The binder covered a mostly helical, largely hydrophobic surface of a bacterial MarR-type helix-turn-helix protein, formed by helices from both ends of the target's chain and edged with charged residues. All structures and binding outcomes described here were computed, and none was tested experimentally.

Target sequence: MTSEERLQKQKELIESLGRYYDKQGFQPIAGRLLGMLIVMDKEMFTFDEIVEELKISKSSASNAIKTLELMHAIEYKTLPGDRKRYFKLKTHDKFALVDDHKYKLQVTLDFLMKVIELKANKNTENAIFLDNMINMLDFFIEKFDDLKKEYLTQNKKEIF

Starting three-helix binder, the initial running best: GDDLEDFLDKLDSYQDRLDDLLAKDQDFAKLFDGFKDIFEDLFDEFDEFFRKNHSDDSDFDIYLFLLLQFKDRFFDKFMFKFLDRLRRQ

Predicted complex (target, then binder):
Amino acid sequence: MTSEERLQKQKELIESLGRYYDKQGFQPIAGRLLGMLIVMDKEMFTFDEIVEELKISKSSASNAIKTLELMHAIEYKTLPGDRKRYFKLKTHDKFALVDDHKYKLQVTLDFLMKVIELKANKNTENAIFLDNMINMLDFFIEKFDDLKKEYLTQNKKEIF
Amino acid sequence: GDDLEDFLDKLDSYQDRLDDLLAKDQDFAKLFDGFKDIFEDLFDEFDEFFRKNHSDDSDFDIYLFLLLQFKDRFFDKFMFKFLDRLRRQ
């Protein structure tokens, strides 16, 4: 595959992630920015480079960056002697994403269990919904634990 | 290279399944059961994807982020449908 063919395929993947975000009802430009950082050989970009590469307005780039920063998808760094911010994919320690998601699920689960405990009638439609929500939260917590176990087993095989 | 596109295509197919589920006028327990079944399939496929195709630990974090974002979006869509049903009572 030529360098030009590879770059064209990379651009197609960037647009695919933008369309995926659009289908989800989310900012397509944030999807394209994320795709650019995932797919391209260059691993970090200044604000002006993002504007130029994606051919978007400065306000659109600013909004996409803000969105992805709030989602913990990207971060910036500065280089010695350079005042510009360089945006890159956020580096997470091992299972930090899983642990953060599990923690939030557990906090919600504990709250809902208290809510159900205090209800006088546990057979209303609302109470049944909350009980099903607790079961859903337990399901995801269990699956995240399973995912961590499987990934740790796979990493041991790869060390060899 | 095409691993990201394959992954996004898989998520797109699960999105269609979840949208079809949420379009049904079913009782709440059946909607939850269908939701769990679809996500169990998705998590199994994600594990298989990593066992067969993964060659770099940094790719795990990216695909995990996309999976978690997908989960959160459809969890929100599910909650919206429930709240909408409650308003109509």
């Amino acid at each position: 595959m030529t360098s030009e063919e590879r770059l064209q395929k990379q651009k197609e993947l960037i647009e695919s992630l933008g369309r995926y975000y659009d289908k989800q009802g989310f900012q397509p430009i944030a999807g394209r920015l994320l795709g650019m950082l995932i797919v391209m050989d260059k691993e970090m970009f200044t604000f002006d480079e993002i504007v130029e590469e994606l051919k978007i307005s400065k306000s659109s780039a600013s909004n996409a960056i803000k969105t992805l920063e709030l989602m913990h998808a990207i971060e910036y760094k500065t280089l010695p002697g350079d005042r510009k911010r360089y945006f890159k994919l956020k580096t997470h320690d091992k299972f930090a994403l899983v642990d953060d998601h599990k923690y939030k699920l557990q906090v919600t689960l504990d709250f809902l269990m208290k809510v159900i405990e205090l209800k006088a009638n546990k057979n209303t439609e609302n109470a049944i919904f909350l009980d099903n929500m607790i079961n859903m939260l337990d399901f995801f917590i269990e699956k995240f634990d399973d995912l961590k176990k499987e990934y740790l087993t796979q990493n041991k095989k790869e060390i060899f | 290279g095409d691993d990201l596109e394959d992954f996004l295509d898989k998520l797109d197919s699960y999105q269609d399944r979840l949208d079809d589920l949420l379009a049904k006028d079913q009782d709440f327990a059946k909607l939850f059961d269908g939701f769990k079944d679809i996500f169990e399939d998705l998590f199994d496929e994600f594990d298989e994807f990593f066992r067969k195709n993964h060659s770099d630990d940094s790719d795990f974090d990216i695909y995990l982020f996309l999976l978690l974002q997908f989960k959160d979006r459809f969890f929100d869509k599910f909650m919206f449908k429930f709240l909408d049903r409650l308003r109509r009572q």

The first mutant combined K36M and F39I in helix 2, where K36 had rested against the target's M136 and F139, and F39 against F139 and F140. With these mutations, the binder was predicted to bind far worse. It could not be placed reliably, though losing a ring beside two target phenylalanines was a plausible cause.

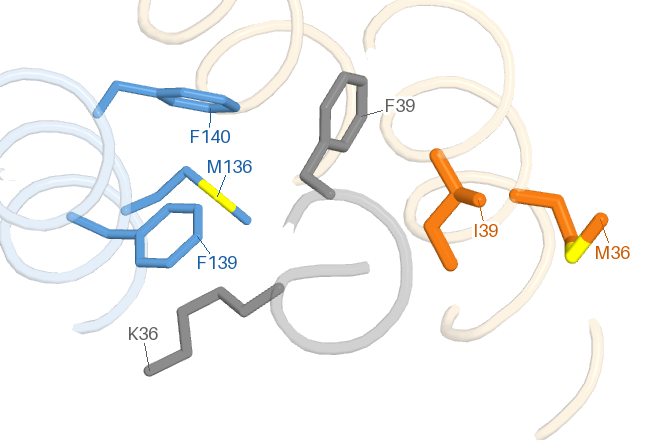
F39I and K36M overlaid on the earlier pose near target M136, F139 and F140, with old side chains gray, new ones orange and target residues blue. Each close-up shows one of several predicted models, with close polar atoms joined by dashes; the text counts only contacts that most of the models share.

L64F, F65Y and F82P altered helix 3 residues that touched, respectively, target V98; L34, M71 and A73; and F129. This mutant likely ranked below the running best as a binder. F64 added L97 and F144, but Y65 traded M71 and A73 for Y21, and the binder's Q69 lost its hydrogen bond to Y21. A hydroxyl in a nonpolar site or a helix-distorting proline could have been responsible.

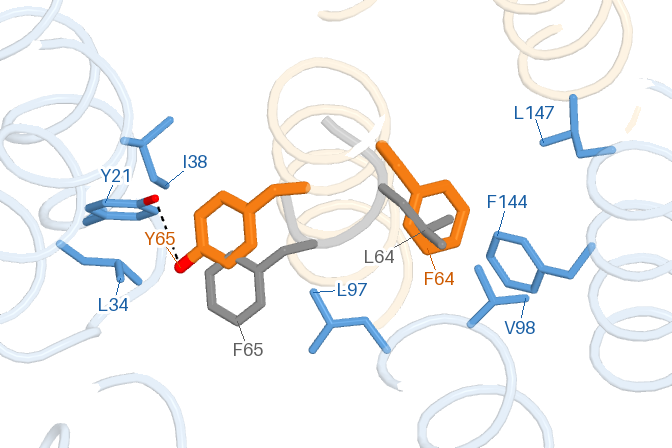
F65Y and L64F with target Y21, L34, L97, V98 and F144.

G1W replaced a terminal glycine that grazed target L13, and F82W enlarged a ring lying against F129. With both applied, binding was presumably much reduced. No dependable complex emerged to show whether either bulky indole had caused crowding.

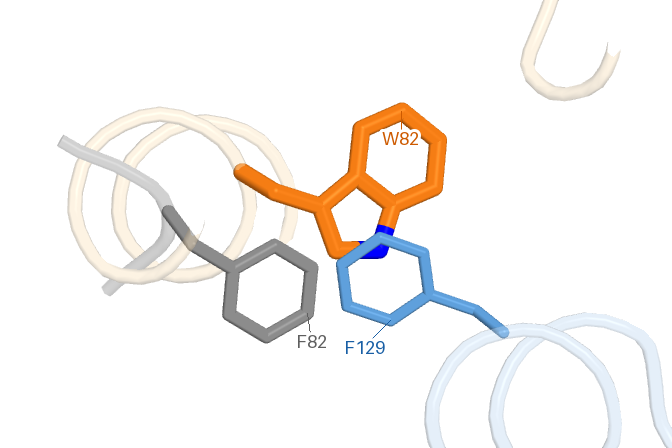
F82W with target F129.

F32Y changed a ring set among target F129, N132, M133 and M136, while F60L changed one between F95 and Y151. Next to the running best, this mutant was predicted to bind far worse. Its position was uncertain, but burying a hydroxyl or removing aromatic surface might have been costly.

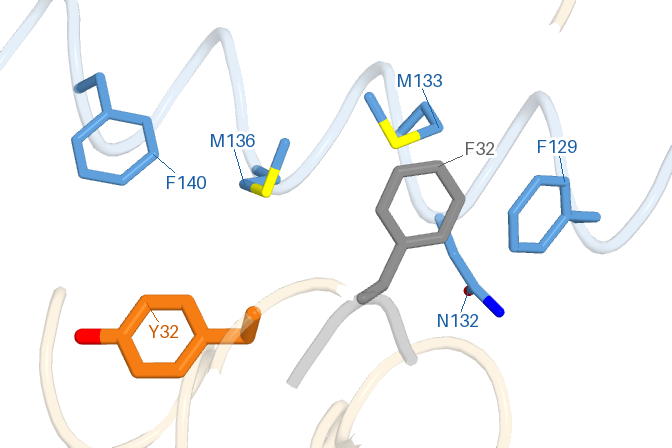
F32Y with target F129, N132, M133 and M136.

L64F, at the target's V98, returned with F75H, whose phenylalanine had contacted M133, M136 and L137. Predicted association was on par with the running best. F64 again reached L97 and F144, whereas H75 only brushed M133 and L137, so a gain may have offset a loss.

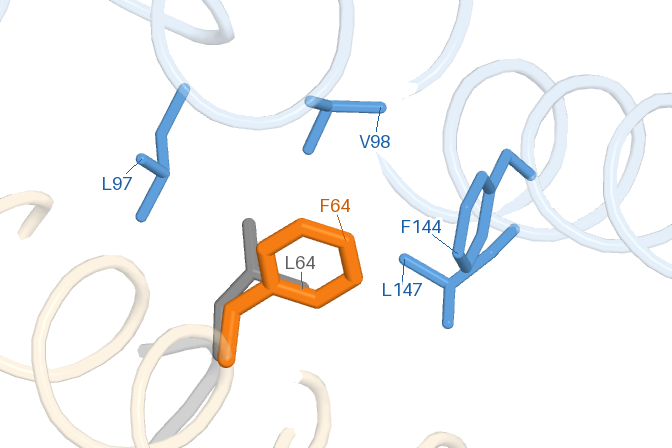
L64F with target L97, V98 and F144.

D57L, D61G and L68M came next. D57 had hydrogen-bonded to target Y151, D61 had skimmed H92, K94 and L97, and L68 had sat against L97, H101 and F144. Once these mutations were made, the binder was expected to bind far worse. Without a reliable pose, the removed hydrogen-bonding group, helix-loosening glycine and more flexible methionine all remained suspects.

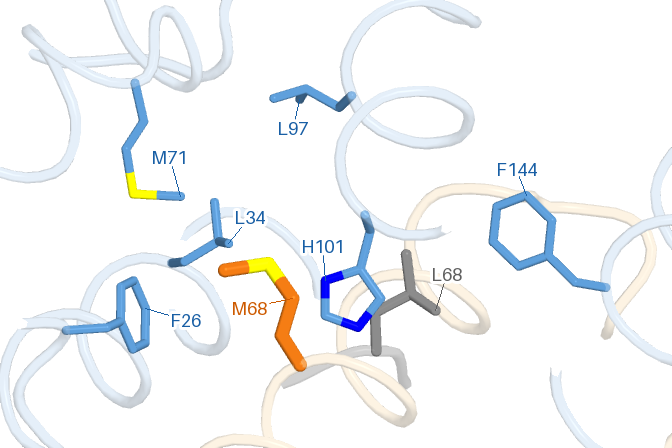
L68M with target L97, H101 and F144.

D12E lengthened an acid paired with target K23, and D47F replaced one lying against E150. The resulting binder likely ranked above the running best, and both mutations were carried forward. E12 kept the salt bridge, while F47 spread across D146, L147 and E150. Exchanging a negative charge near target acids for a ring that covered a leucine probably helped, although it was not tested alone.

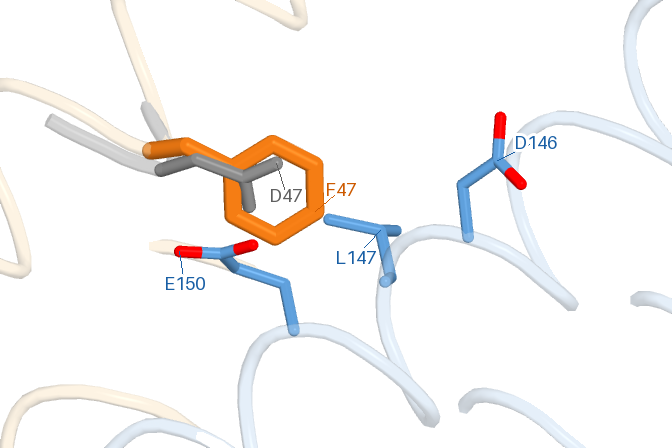
D47F with target D146, L147 and E150.

F70L and L86F altered peripheral residues, the former close to target Y20 and Q24, the latter to N126. Binding was presumably reduced. F86 settled against N126 and L70 remained marginal, but the binder's Q15 and Q69 lost hydrogen bonds to Q24 and Y21, suggesting an indirect cost.

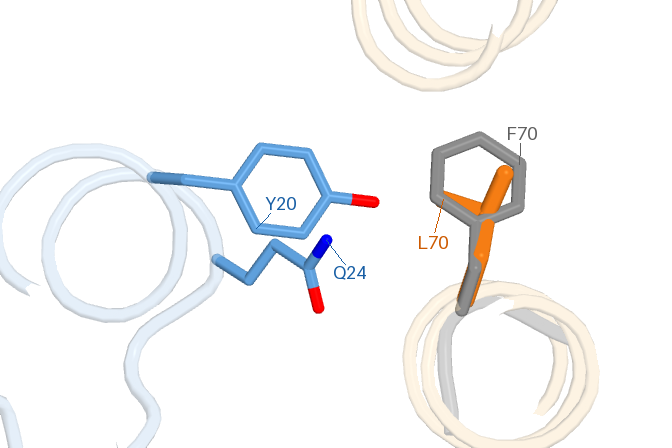
F70L with target Y20 and Q24.

F70D changed the same ring near target Y20 and Q24, together with R73W, whose arginine had bonded to the Q24 backbone and touched F26. This mutant was computed to bind far worse than the running best. It lacked a credible pose; the new charge or the bulky tryptophan may have disturbed this region.

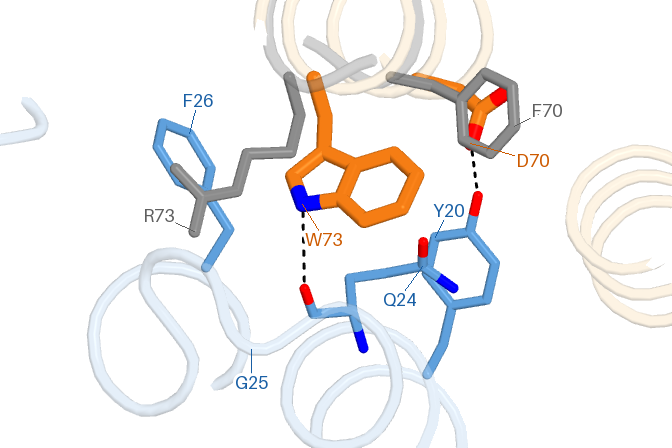
R73W and F70D with target Y20, Q24, G25 and F26.

L8I, A29N and E40D were then combined. L8 had touched target L17 and Y20, A29 had no stable partner, and E40 had met F139 and formed a salt bridge with K143. Modelled association matched that of the running best, which was retained. I8 and D40 preserved those contacts, as conservative substitutions often do, and N29 bonded to N132 without evident benefit.

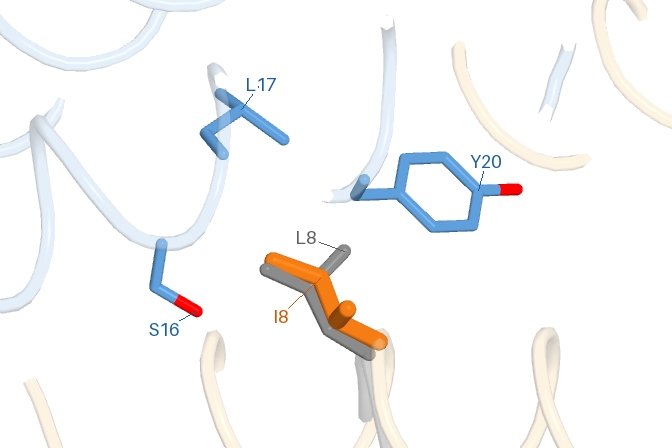
L8I with target S16, L17 and Y20.

A29N reappeared with F50M and S55L. F50 had lain against target Y151 and Q154, while A29 and the loop residue S55 lacked steady contacts. With these mutations, the binder was predicted to bind far better, and it became the running best. M50 contacted E150 and Y151 and made a backbone hydrogen bond to Q154, and the binder's F60 and L64 reached L147. N29 and L55 made only glancing contacts. The flexible methionine may have allowed closer seating, though its contribution was not isolated.

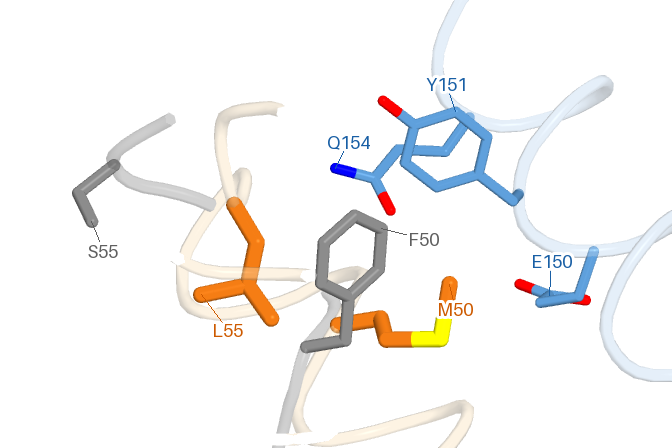
F50M and S55L with target E150, Y151 and Q154.

E12I removed an acid that touched target Y20 and paired with K23, and L55F enlarged a residue just reaching Y151 and Q154. The mutant likely ranked alongside the running best, and was not adopted. I12 still lay against Y20 and K23, and F55 stayed peripheral, implying that this salt bridge was dispensable.

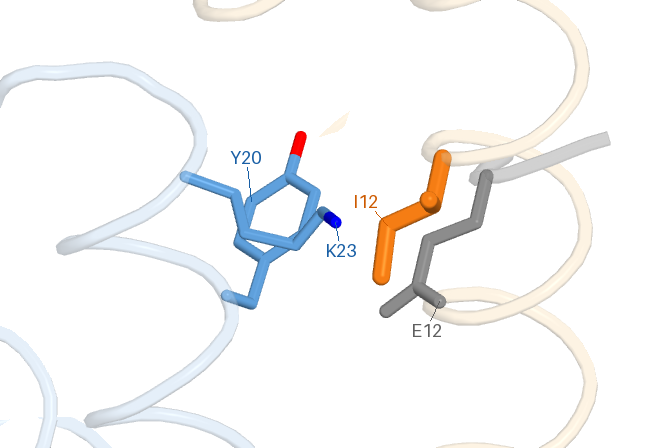
E12I with target Y20 and K23.

F28R replaced a ring that by then only grazed target N132, and M79I a side chain against F129 and M133. Binding was presumably enhanced, and both mutations were kept. R28 formed a salt bridge with E125, while I79 retained F129 but lost M133. Turning an underused hydrophobic residue into a complementary charge was a plausible, unproven source of the gain.

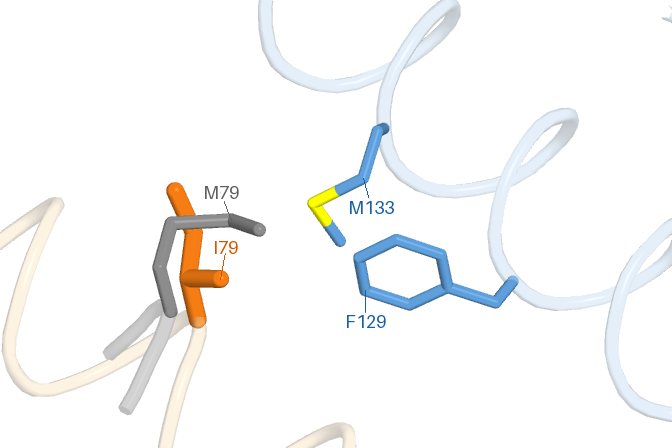
M79I with target F129 and M133.

R28Q, L55Q and F65M altered the arginine paired with target E125, the leucine near Y151 and Q154, and the ring against L34, M71 and A73. Next to the running best, predicted binding was worse. Q28 exchanged the salt bridge for hydrogen bonds to E125, F129 and N132, Q55 had no lasting partner, and M65 lost M71. As with tyrosine earlier, replacing F65 may have left its hydrophobic site less well filled.

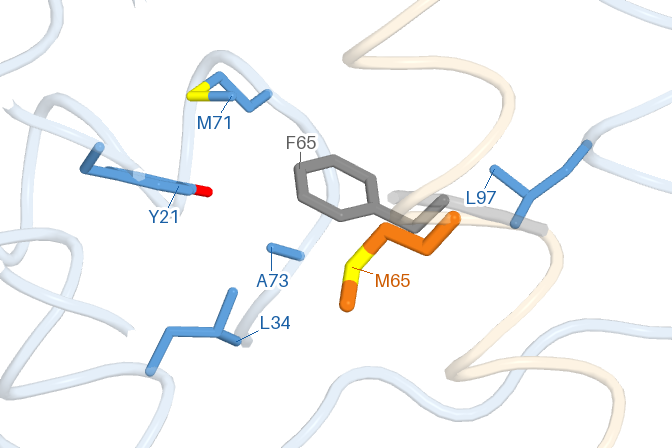
F65M with target L34, M71 and A73.

R28Q, again at target E125, was next joined by G1S, near L13, and D61V, whose aspartate now touched L97. Computed association was strongly disfavored relative to the running best. Q28 again formed hydrogen bonds, S1 remained marginal, V61 shifted to H92 and K94, and the binder's F78 and I79 lost M133 and F129. These changes did not readily explain so large a decline.

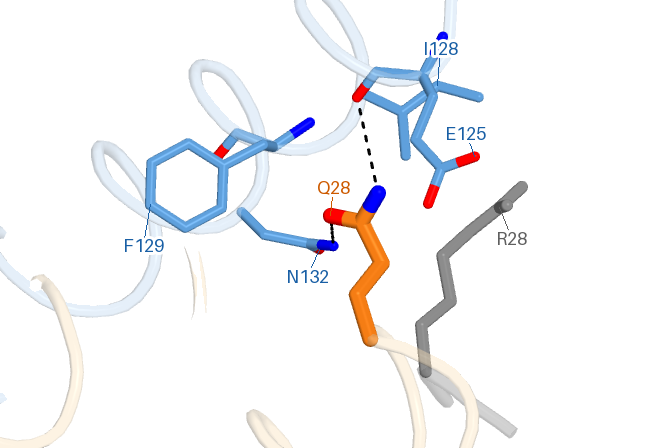
R28Q with target E125, I128, F129 and N132.

Another mutant coupled R28Q, opposite target E125, with K36L, at M136 and F139, and R73H, at Q24 and F26. It was expected to bind equally well, and the running best stood. Q28 bonded as before, L36 kept both neighbours, and H73 preserved the backbone hydrogen bond and F26 contact. None of the three positive charges seemed essential, which cast more suspicion on F39I in the first mutant.

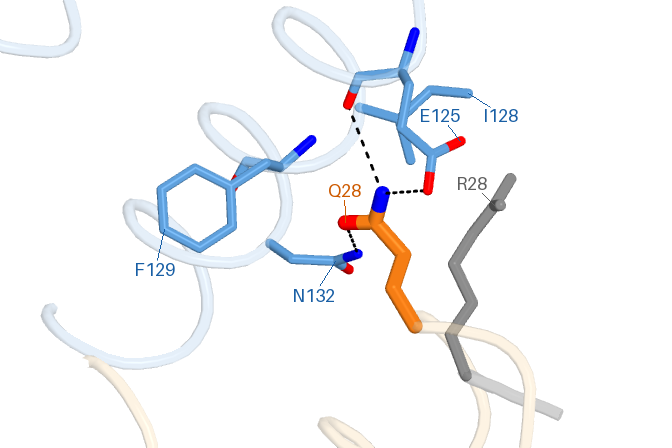
R28Q, from the mutant with K36L and R73H, beside target E125, I128, F129 and N132.

R28Q and D61V, at target E125 and L97, were also combined with K71I, whose lysine had bonded to H101 and touched F140. This binder likely ranked level with the running best. Q28 still bonded to E125, V61 again met H92 and K94, and I71 traded its hydrogen bond for contact with F144. Either G1S had driven the earlier decline, or this added hydrophobic contact compensated for the shared mutations.

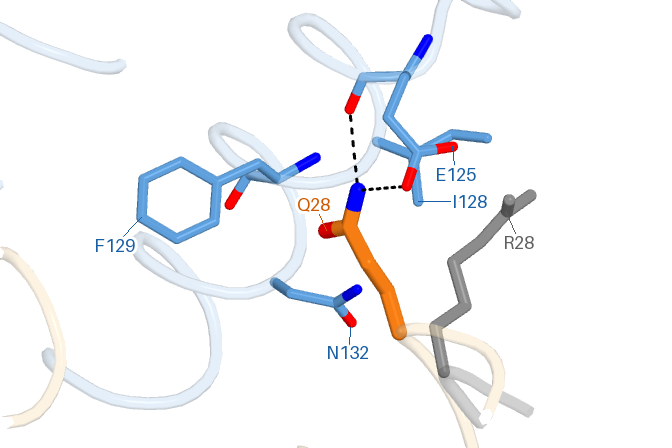
R28Q, from the mutant with D61V and K71I, beside target E125, I128, F129 and N132.

The best design overall carried D12E, F28R, A29N, D47F, F50M, S55L and M79I, and was predicted to bind far better than the starting binder, with a confidently modelled interface.

Final sequence: GDDLEDFLDKLESYQDRLDDLLAKDQDRNKLFDGFKDIFEDLFDEFFEFMRKNHLDDSDFDIYLFLLLQFKDRFFDKFIFKFLDRLRRQ

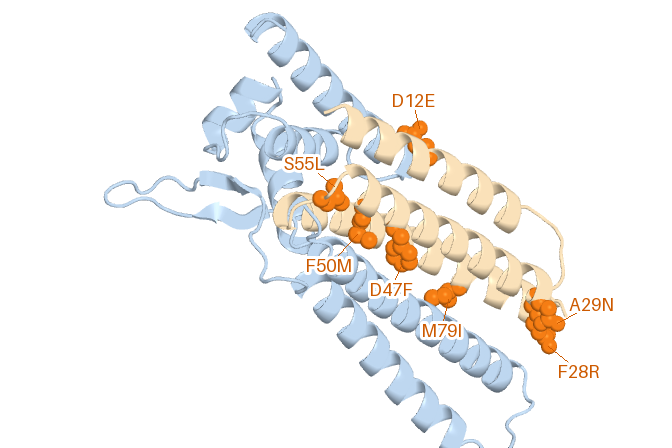
The final complex, with the target pale blue, the binder pale orange and side chains differing from the start as orange spheres.

The predictions favored a broad hydrophobic face on binder helices 2 and 3. Phenylalanines at binder positions 32, 35, 39, 43 and 82 covered the target from F129 to F144, F60 met F95 and Y151, F65 met L34, M71 and A73, and L68 met L97 and F144. The improved designs added a ring at 47 beside target L147, methionine at 50 beside Y151 and arginine at 28 opposite E125, each alongside other mutations. Polar binder residues Q15, D57, Q69 and R73 supplied hydrogen bonds, while charges at 12, 28, 36, 71 and 73 appeared replaceable by suitable neutral side chains.

Although the evidence came from combined mutations, the predictions argued against shrinking or hydroxylating the interface phenylalanines, placing proline or glycine in helix 3, introducing tryptophan at the sites tried, and replacing the binder's G1 or F70.